Designing a minibinder for a Uma2 family endonuclease

The target is a Uma2 family endonuclease from Sedimentibacter, or possibly one domain of it. The site spans one face of a helix and a neighboring group of strands and loops.

Target sequence: MSEIQDKKHITINEFYKIDFEDGFIYELIDGIVCMSKPNIEHQRISGKIIRKFGDYFDNTECEPLQEIEVKLKEDILVPDISVICDDSNFSEQRYNGAPTIVLEILSPSTTHTDLFTKLYKYEVSGVNEYWIISPKGRTVTIHNFKERTVTVYDETETAKSEIFDGLELKLTDIF

Starting binder sequence: EKRRYAVAEFRSSKDNERYLLILIYYDGEYRVRIIPLNSKRKRVNLDDVDADLSVLDDDDLDFVEEAIEELKKL

In silico complex, binder last:
Amino acid sequence: MSEIQDKKHITINEFYKIDFEDGFIYELIDGIVCMSKPNIEHQRISGKIIRKFGDYFDNTECEPLQEIEVKLKEDILVPDISVICDDSNFSEQRYNGAPTIVLEILSPSTTHTDLFTKLYKYEVSGVNEYWIISPKGRTVTIHNFKERTVTVYDETETAKSEIFDGLELKLTDIF
Amino acid sequence: EKRRYAVAEFRSSKDNERYLLILIYYDGEYRVRIIPLNSKRKRVNLDDVDADLSVLDDDDLDFVEEAIEELKKL
Repeated sequence: MSEIQDKKHITINEFYKIDFEDGFIYELIDGIVCMSKPNIEHQRISGKIIRKFGDYFDNTECEPLQEIEVKLKEDILVPDISVICDDSNFSEQRYNGAPTIVLEILSPSTTHTDLFTKLYKYEVSGVNEYWIISPKGRTVTIHNFKERTVTVYDETETAKSEIFDGLELKLTDIF
Repeated sequence: EKRRYAVAEFRSSKDNERYLLILIYYDGEYRVRIIPLNSKRKRVNLDDVDADLSVLDDDDLDFVEEAIEELKKL
């Protein structure tokens, strides 16, 4: 008789001790290790967005970073893009706190987590804007947590940050 | 009680058009807003959401119920 669960809850310290296989992204969410590997479409979209964000934030106090570890309480998350404006919370390997902007690109395996679990965790941690890119829907959704608003842009529109004047993403450029 | 919400895209079985579901849960109550994806502007204040379920059929309501159950888990 086995009591072995399909998923084991672990602590953040136990997570740090795991010798993970190269080539995958690992997150710790509510004590559960989640593994993923973005496909080529995901990587192409991420690359287009980071170039536009990089151009905007160049010579500013903020920097956009791809796939860094972000520690939020007992969770380790790896947003596709994080905009960091306060570098005092970096360790060598991760950012300890809420990024100013978090951006996630949906995939079939991560959609429920990005739409429900991560939305809640980013809101309560103090993220200012959460951008959700839907390749299937060809949309961008921006959650503004301070103003308590949600804005959805379709593929014919330009998505605009409400906290960084001029930070824009023309959806025809990324889809 | 802490407010929770979700935003999800779906395709209605009734008219085969795309919509946004905005679901807000707090204190045992749900508020639902359905917005056609092709509307002119889709900026929603979460404090002002009113229900409009007229575009949904029974299969679309199952989707809404699944989203509600996900919010309860948070």

All structures and binding effects here are computed, not measured. Each mutant is built from and compared with the reference, the best design so far. Residues numbered 74 or below are the binder's, and those above 100 are the target's.

1. Binder Ala6 and Val7 lie in the first strand, Ala6 against target Phe116 and Val7 against His143 and Val150; loop residue Ser13 has no stable contact. Does Ala6Gly/Val7Ser/Ser13Lys retain, exceed or fall short of the reference's binding? It is predicted to fall short. Gly6 only grazes the target, Lys13 finds no lasting partner, and Ser7 hydrogen-bonds to His143 while Tyr5 loses its own bond there. Serine may compete with the tyrosine, and glycine may loosen the strand.

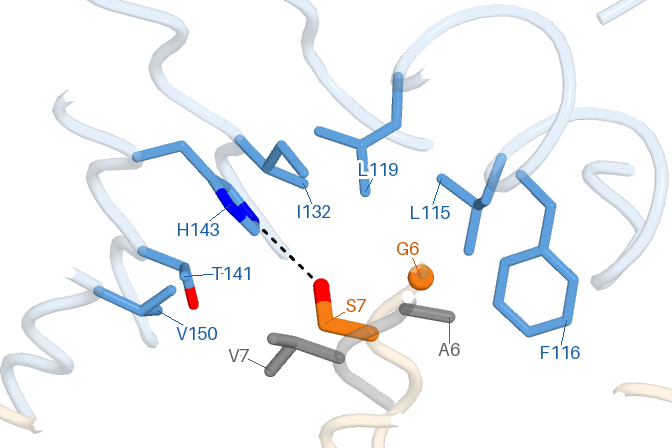
Val7Ser and Ala6Gly near Phe116, His143 and Val150, with old side chains gray, new ones orange and target residues blue. Throughout, dashed lines are the polar contacts of just the one model drawn; a bond that most other predictions lack is treated as absent in the text.

2. Glu9, in the same strand, brushes target Ser134, Gly137 and Thr139. Is the binder improved by Glu9Asp? It appears not; predicted binding worsens sharply. Asp9 makes the same faint contacts, though Tyr5 loses its hydrogen bond to His143. The local contacts do not explain so large a drop.

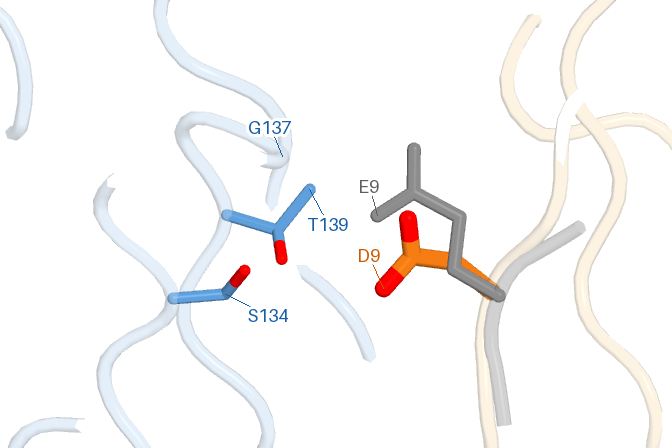
Glu9Asp beside target Ser134, Gly137 and Thr139.

3. Leu37, in a binder loop, rests on target Thr139. Which better describes Leu37Asn, a stronger binder than the reference or a weaker one? A much weaker one, by prediction, with no reliable placement on the target. Asparagine is similar in size but polar, so this spot probably favors a nonpolar side chain.

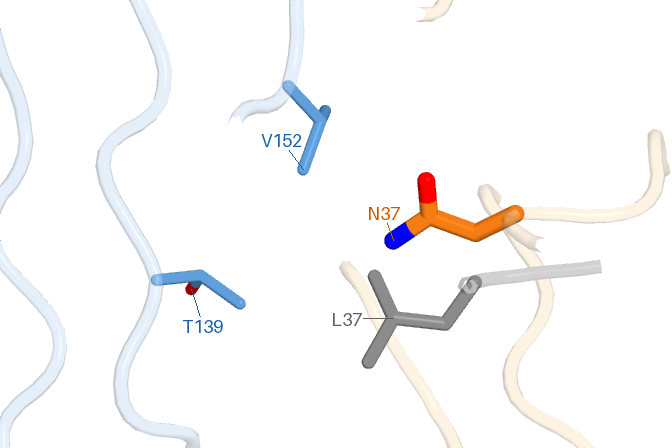
Leu37Asn with target Thr139 and Val152.

4. Lys2 has no stable contact, Val7 meets target His143 and Val150, and Glu70 in the binder's helix lies against Phe116. Is it true that Lys2Val/Val7Phe/Glu70Met would impair recognition? True; predicted recognition suffers badly, and the complex is uncertain. A phenyl ring may be too large for position 7, although no single mutation can be blamed.

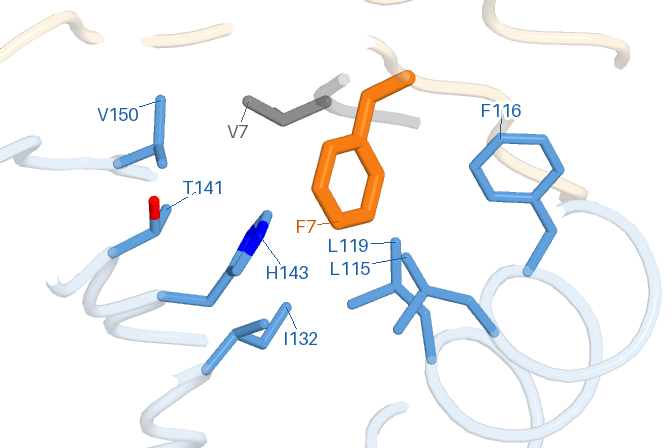
Val7Phe among target Leu115, Leu119, His143 and Val150.

5. Ala8 grazes target Leu115, helix residue Leu71 touches Phe116, and the terminal Leu74 covers Phe116, Thr117 and Tyr120. What happens with Ala8Gly/Leu71Trp/Leu74Ile? Predicted binding gets far weaker, and no dependable arrangement emerges. Glycine could destabilize the strand, or tryptophan could crowd Phe116.

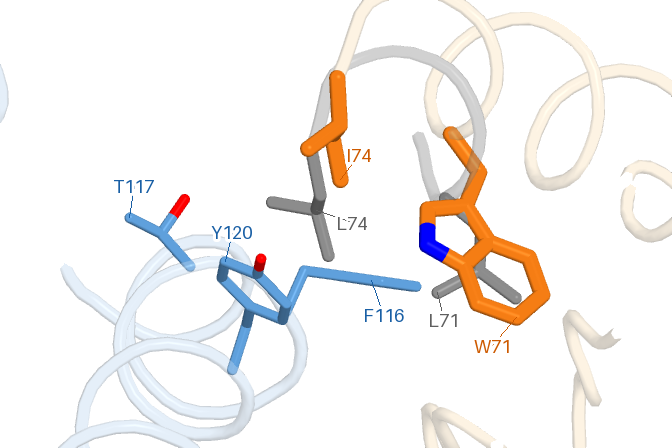
Leu71Trp and Leu74Ile, overlaid on the reference pose, near target Phe116, Thr117 and Tyr120.

6. Arg43, in the binder's fourth strand, lies across target Thr149 and Thr151 and forms a salt bridge with Glu162. Asp47 pairs with Arg148, and Leu74 meets the target helix. Does Arg43Trp/Asp47Ser/Leu74Phe match, exceed or fall short of the reference? It falls far short in the prediction, which cannot settle on a binding mode. Removing the charges behind both salt bridges is a plausible cause, as is the added bulk.

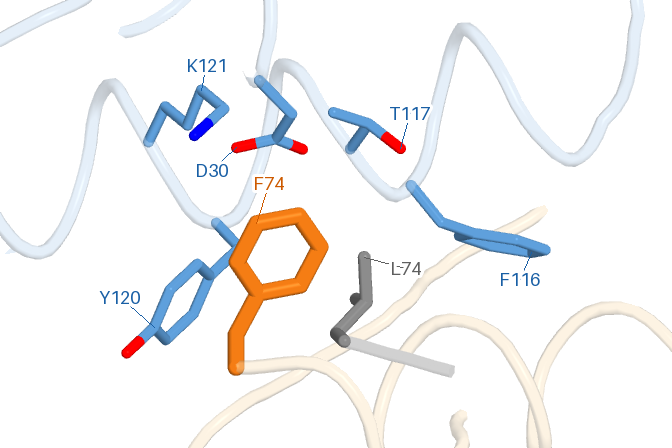
Leu74Phe beside target Phe116, Thr117 and Tyr120.

7. Tyr5, in the first strand, nestles against target Leu119, His143 and Val150 and hydrogen-bonds to His143. Does Tyr5Glu improve the binder? Apparently not; computed binding is much worse, and the binder's position is unresolved. Glutamate probably fails because it removes the ring and puts a charge into a largely nonpolar pocket.

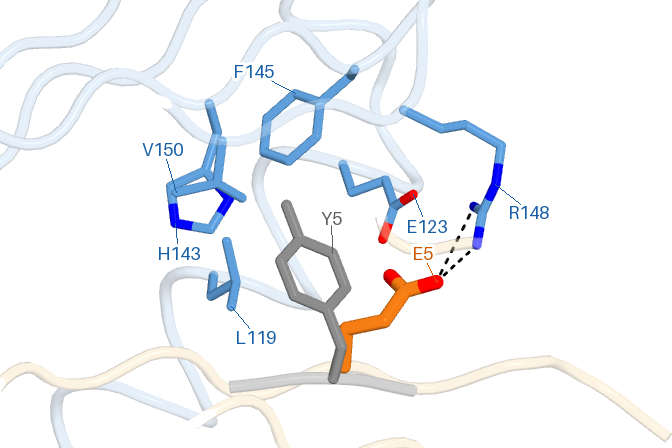
Tyr5Glu amid target Leu119, Glu123, His143 and Val150.

8. Glu9 skims the target near Thr139, and Glu70 touches Phe116. Loop residue Leu46 presses on Arg148 and Val150 and makes a backbone hydrogen bond with Arg148. Is Glu9Met/Leu46Gln/Glu70Asp stronger or weaker than the reference? It is predicted to be far weaker, without a trustworthy docked structure. Polar glutamine may be a poor neighbor for Val150, but the other mutations could contribute.

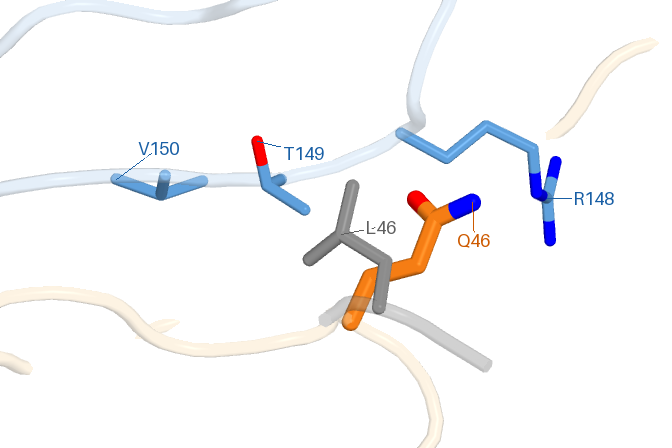
Leu46Gln next to target Arg148, Thr149 and Val150.

9. Leu20, in the second strand, touches target Val152; Leu46 contacts Arg148 and Val150, and Asp47 pairs with Arg148. Would Leu20Phe/Leu46Phe/Asp47Glu impair recognition? Yes, severely, according to the model, which finds no convincing fit. Each mutation keeps the general chemistry but enlarges the side chain, suggesting limited room somewhere along these strands.

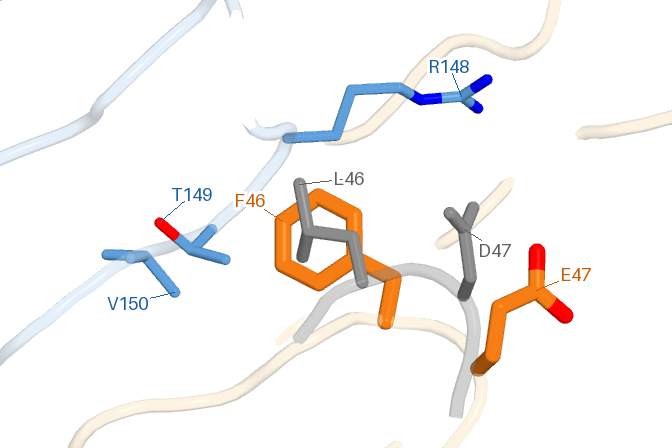
Leu46Phe and Asp47Glu by target Arg148, Thr149 and Val150.

10. Arg4, in the first strand, leans on target Tyr120. What happens if we choose Arg4Glu? Predicted binding drops steeply. Glu4 still touches Tyr120, but Tyr5 leaves His143 and Val150 and hydrogen-bonds to Glu123 instead. The charge reversal may be unfavorable near that acidic residue and may unsettle the strand.

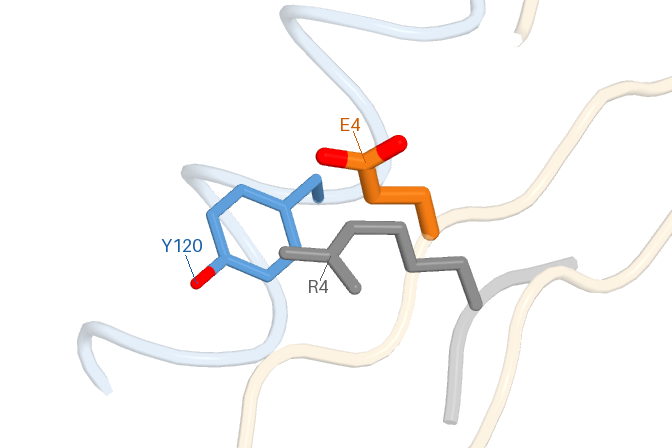
Arg4Glu against target Tyr120.

11. Leu37 touches target Thr139, while Ala67 and Leu71 face Phe116 from the binder's helix. Does Leu37Trp/Ala67Val/Leu71Met retain, exceed or fall short of the reference's binding? It is predicted to fall far short. Trp37 keeps Thr139 and reaches Asp154, and Val67 stays on Phe116, but Met71 has no lasting contact. The lost packing at 71 or the bulk at 37 may be responsible.

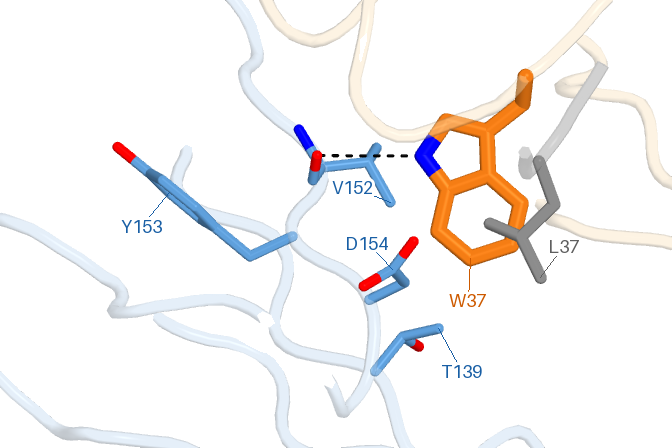
Leu37Trp near target Thr139, Val152 and Asp154.

12. Leu46 sits against target Arg148 and Val150. Is the binder improved by Leu46Arg? It appears not; predicted binding is far poorer. Arg46 keeps the backbone hydrogen bond, touches Thr149 and Val150, and gains a salt bridge to Glu123. However, Tyr5 loses Leu119 and His143, so the long arginine probably intrudes on the tyrosine's pocket.

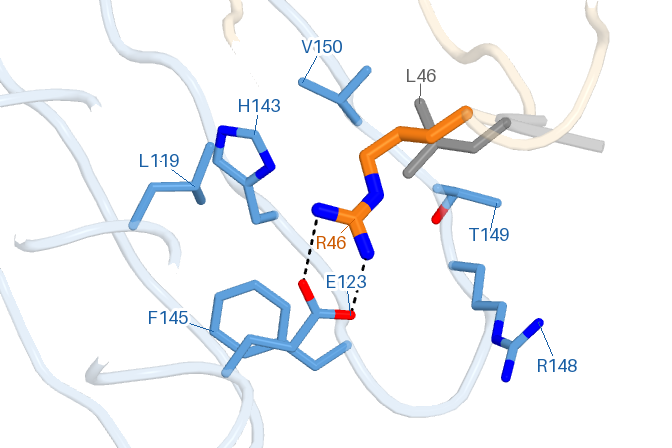
Leu46Arg with target Glu123, His143, Arg148 and Val150.

13. Glu70, on the binder's helix, lies against target Phe116. Is Glu70Ile a stronger or a weaker binder than the reference? A stronger one, by prediction, and it becomes the reference. Ile70 touches His112 and Thr113 as well as Phe116, while Ala8 gains contact with Phe116 and Phe63 with His112. A branched, nonpolar side chain likely covers this helix face better than a charged one.

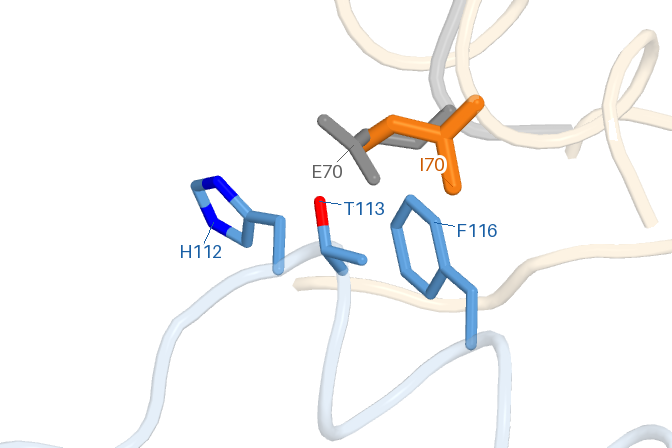
Glu70Ile facing target His112, Thr113 and Phe116.

14. Ala8 now touches target Phe116, Ala67 only grazes it, and Leu74 spans Phe116, Thr117 and Tyr120. Is it true that Ala8Val/Ala67Leu/Leu74Ile would impair recognition? Not true; predicted recognition improves, and all three mutations carry forward. Val8 and Leu67 both sit against Phe116, while Ile74 keeps only Tyr120. Fuller packing around Phe116 is a likely reason, though no mutation earns credit alone. Leu74Ile also appears in mutant 5, so its effect there may have been masked by its companions.

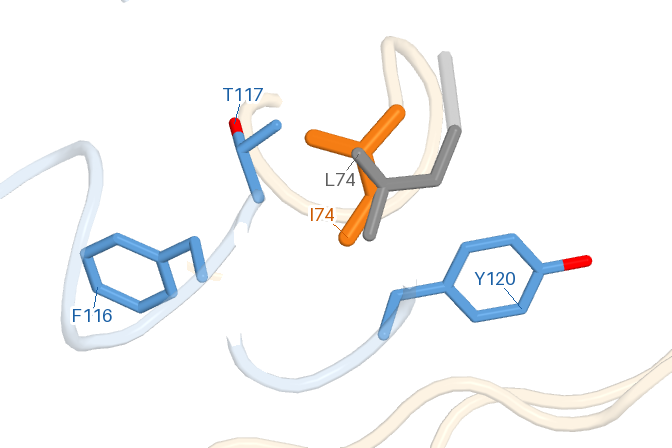
Leu74Ile beside target Phe116, Thr117 and Tyr120.

15. Tyr5 contacts target Leu119 and hydrogen-bonds to His143, Arg43 lies on Thr149 and Thr151 and pairs with Glu162, and Ile70 meets His112 and Phe116. What happens with Tyr5Phe/Arg43Gly/Ile70Pro? Predicted binding weakens greatly, leaving no credible complex. Any of the three could matter: phenylalanine lacks the hydroxyl, glycine cannot form the salt bridge, and proline tends to break helices.

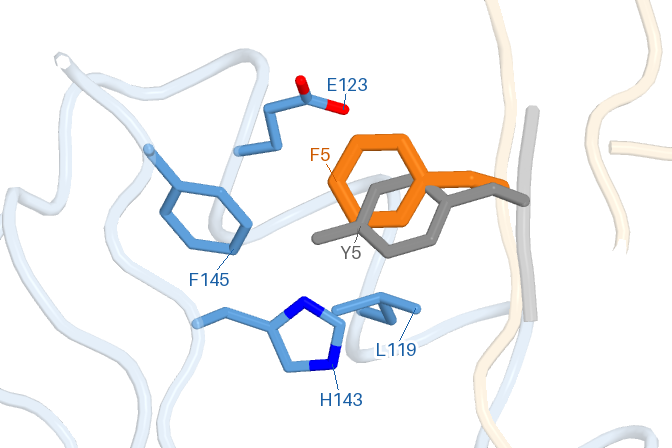
Tyr5Phe among target Leu119, Glu123, His143 and Phe145.

16. Val7 contacts target His143 and Val150, loop residue Asp27 has no stable partner, and Asn45 in the fourth strand touches Thr149. Does Val7Ala/Asp27Asn/Asn45Val retain, exceed or fall short of the reference's binding? It is predicted to exceed it and becomes the reference. Ala7 only skims the target, Asn27 still has no partner, and Val45 stays on Thr149, while Tyr5 gains Glu123 and Val150. Alanine may leave the tyrosine more room, and valine may steady the strand, but their effects are not separated.

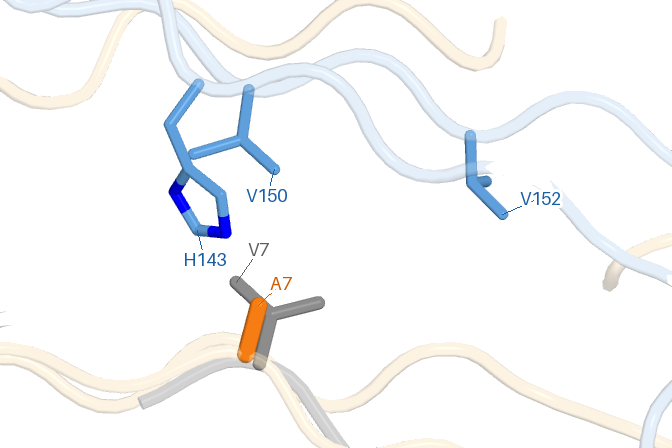
Val7Ala near target His143, Val150 and Val152.

The best design is mutant 16, which carries Val7Ala/Ala8Val/Asp27Asn/Asn45Val/Ala67Leu/Glu70Ile/Leu74Ile. It is predicted to bind far better than the start, with a confidently modelled interface.

Final binder sequence: EKRRYAAVEFRSSKDNERYLLILIYYNGEYRVRIIPLNSKRKRVVLDDVDADLSVLDDDDLDFVEELIEILKKI

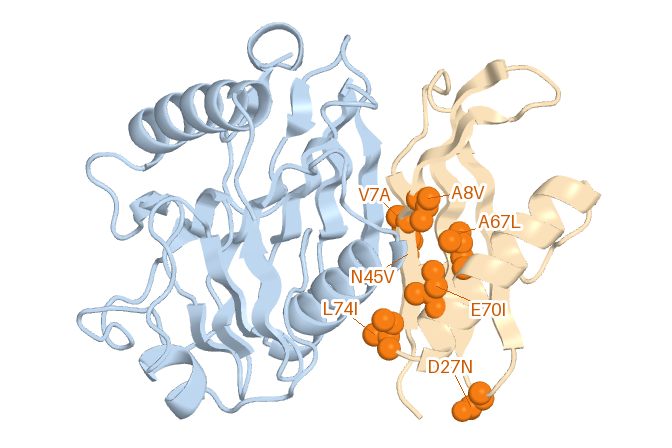
The whole final complex, with the target pale blue, the binder pale orange and side chains that differ from the start as orange spheres.

On the target helix, the predictions favor aliphatic side chains around Phe116 and its neighbors His112 and Tyr120. Binder Ala6, Val8, Leu67, Ile70, Leu71 and Ile74 supply them, and only Ile70 is shown to help on its own. Between helix and strands, the predictions favor Tyr5 lying against Leu119 and hydrogen-bonded to His143, with a small nonpolar residue at 7. Every mutant seen to lose that bond fares worse.

Along the target strand, the favored binder pairs its backbone at 42, 44 and 46 with Val152, Val150 and Arg148, and keeps leucines at 20, 37 and 46. Complementary charges border this pairing: Lys42 with Asp154 and Glu157, Arg43 with Glu162, and Asp47 with Arg148.

The predictions argue against glutamate at 4 or 5, aspartate at 9, asparagine at 37 and arginine at 46. New aromatic residues, glycines and a helix proline also look unfavorable, although they appear only in combination with other mutations.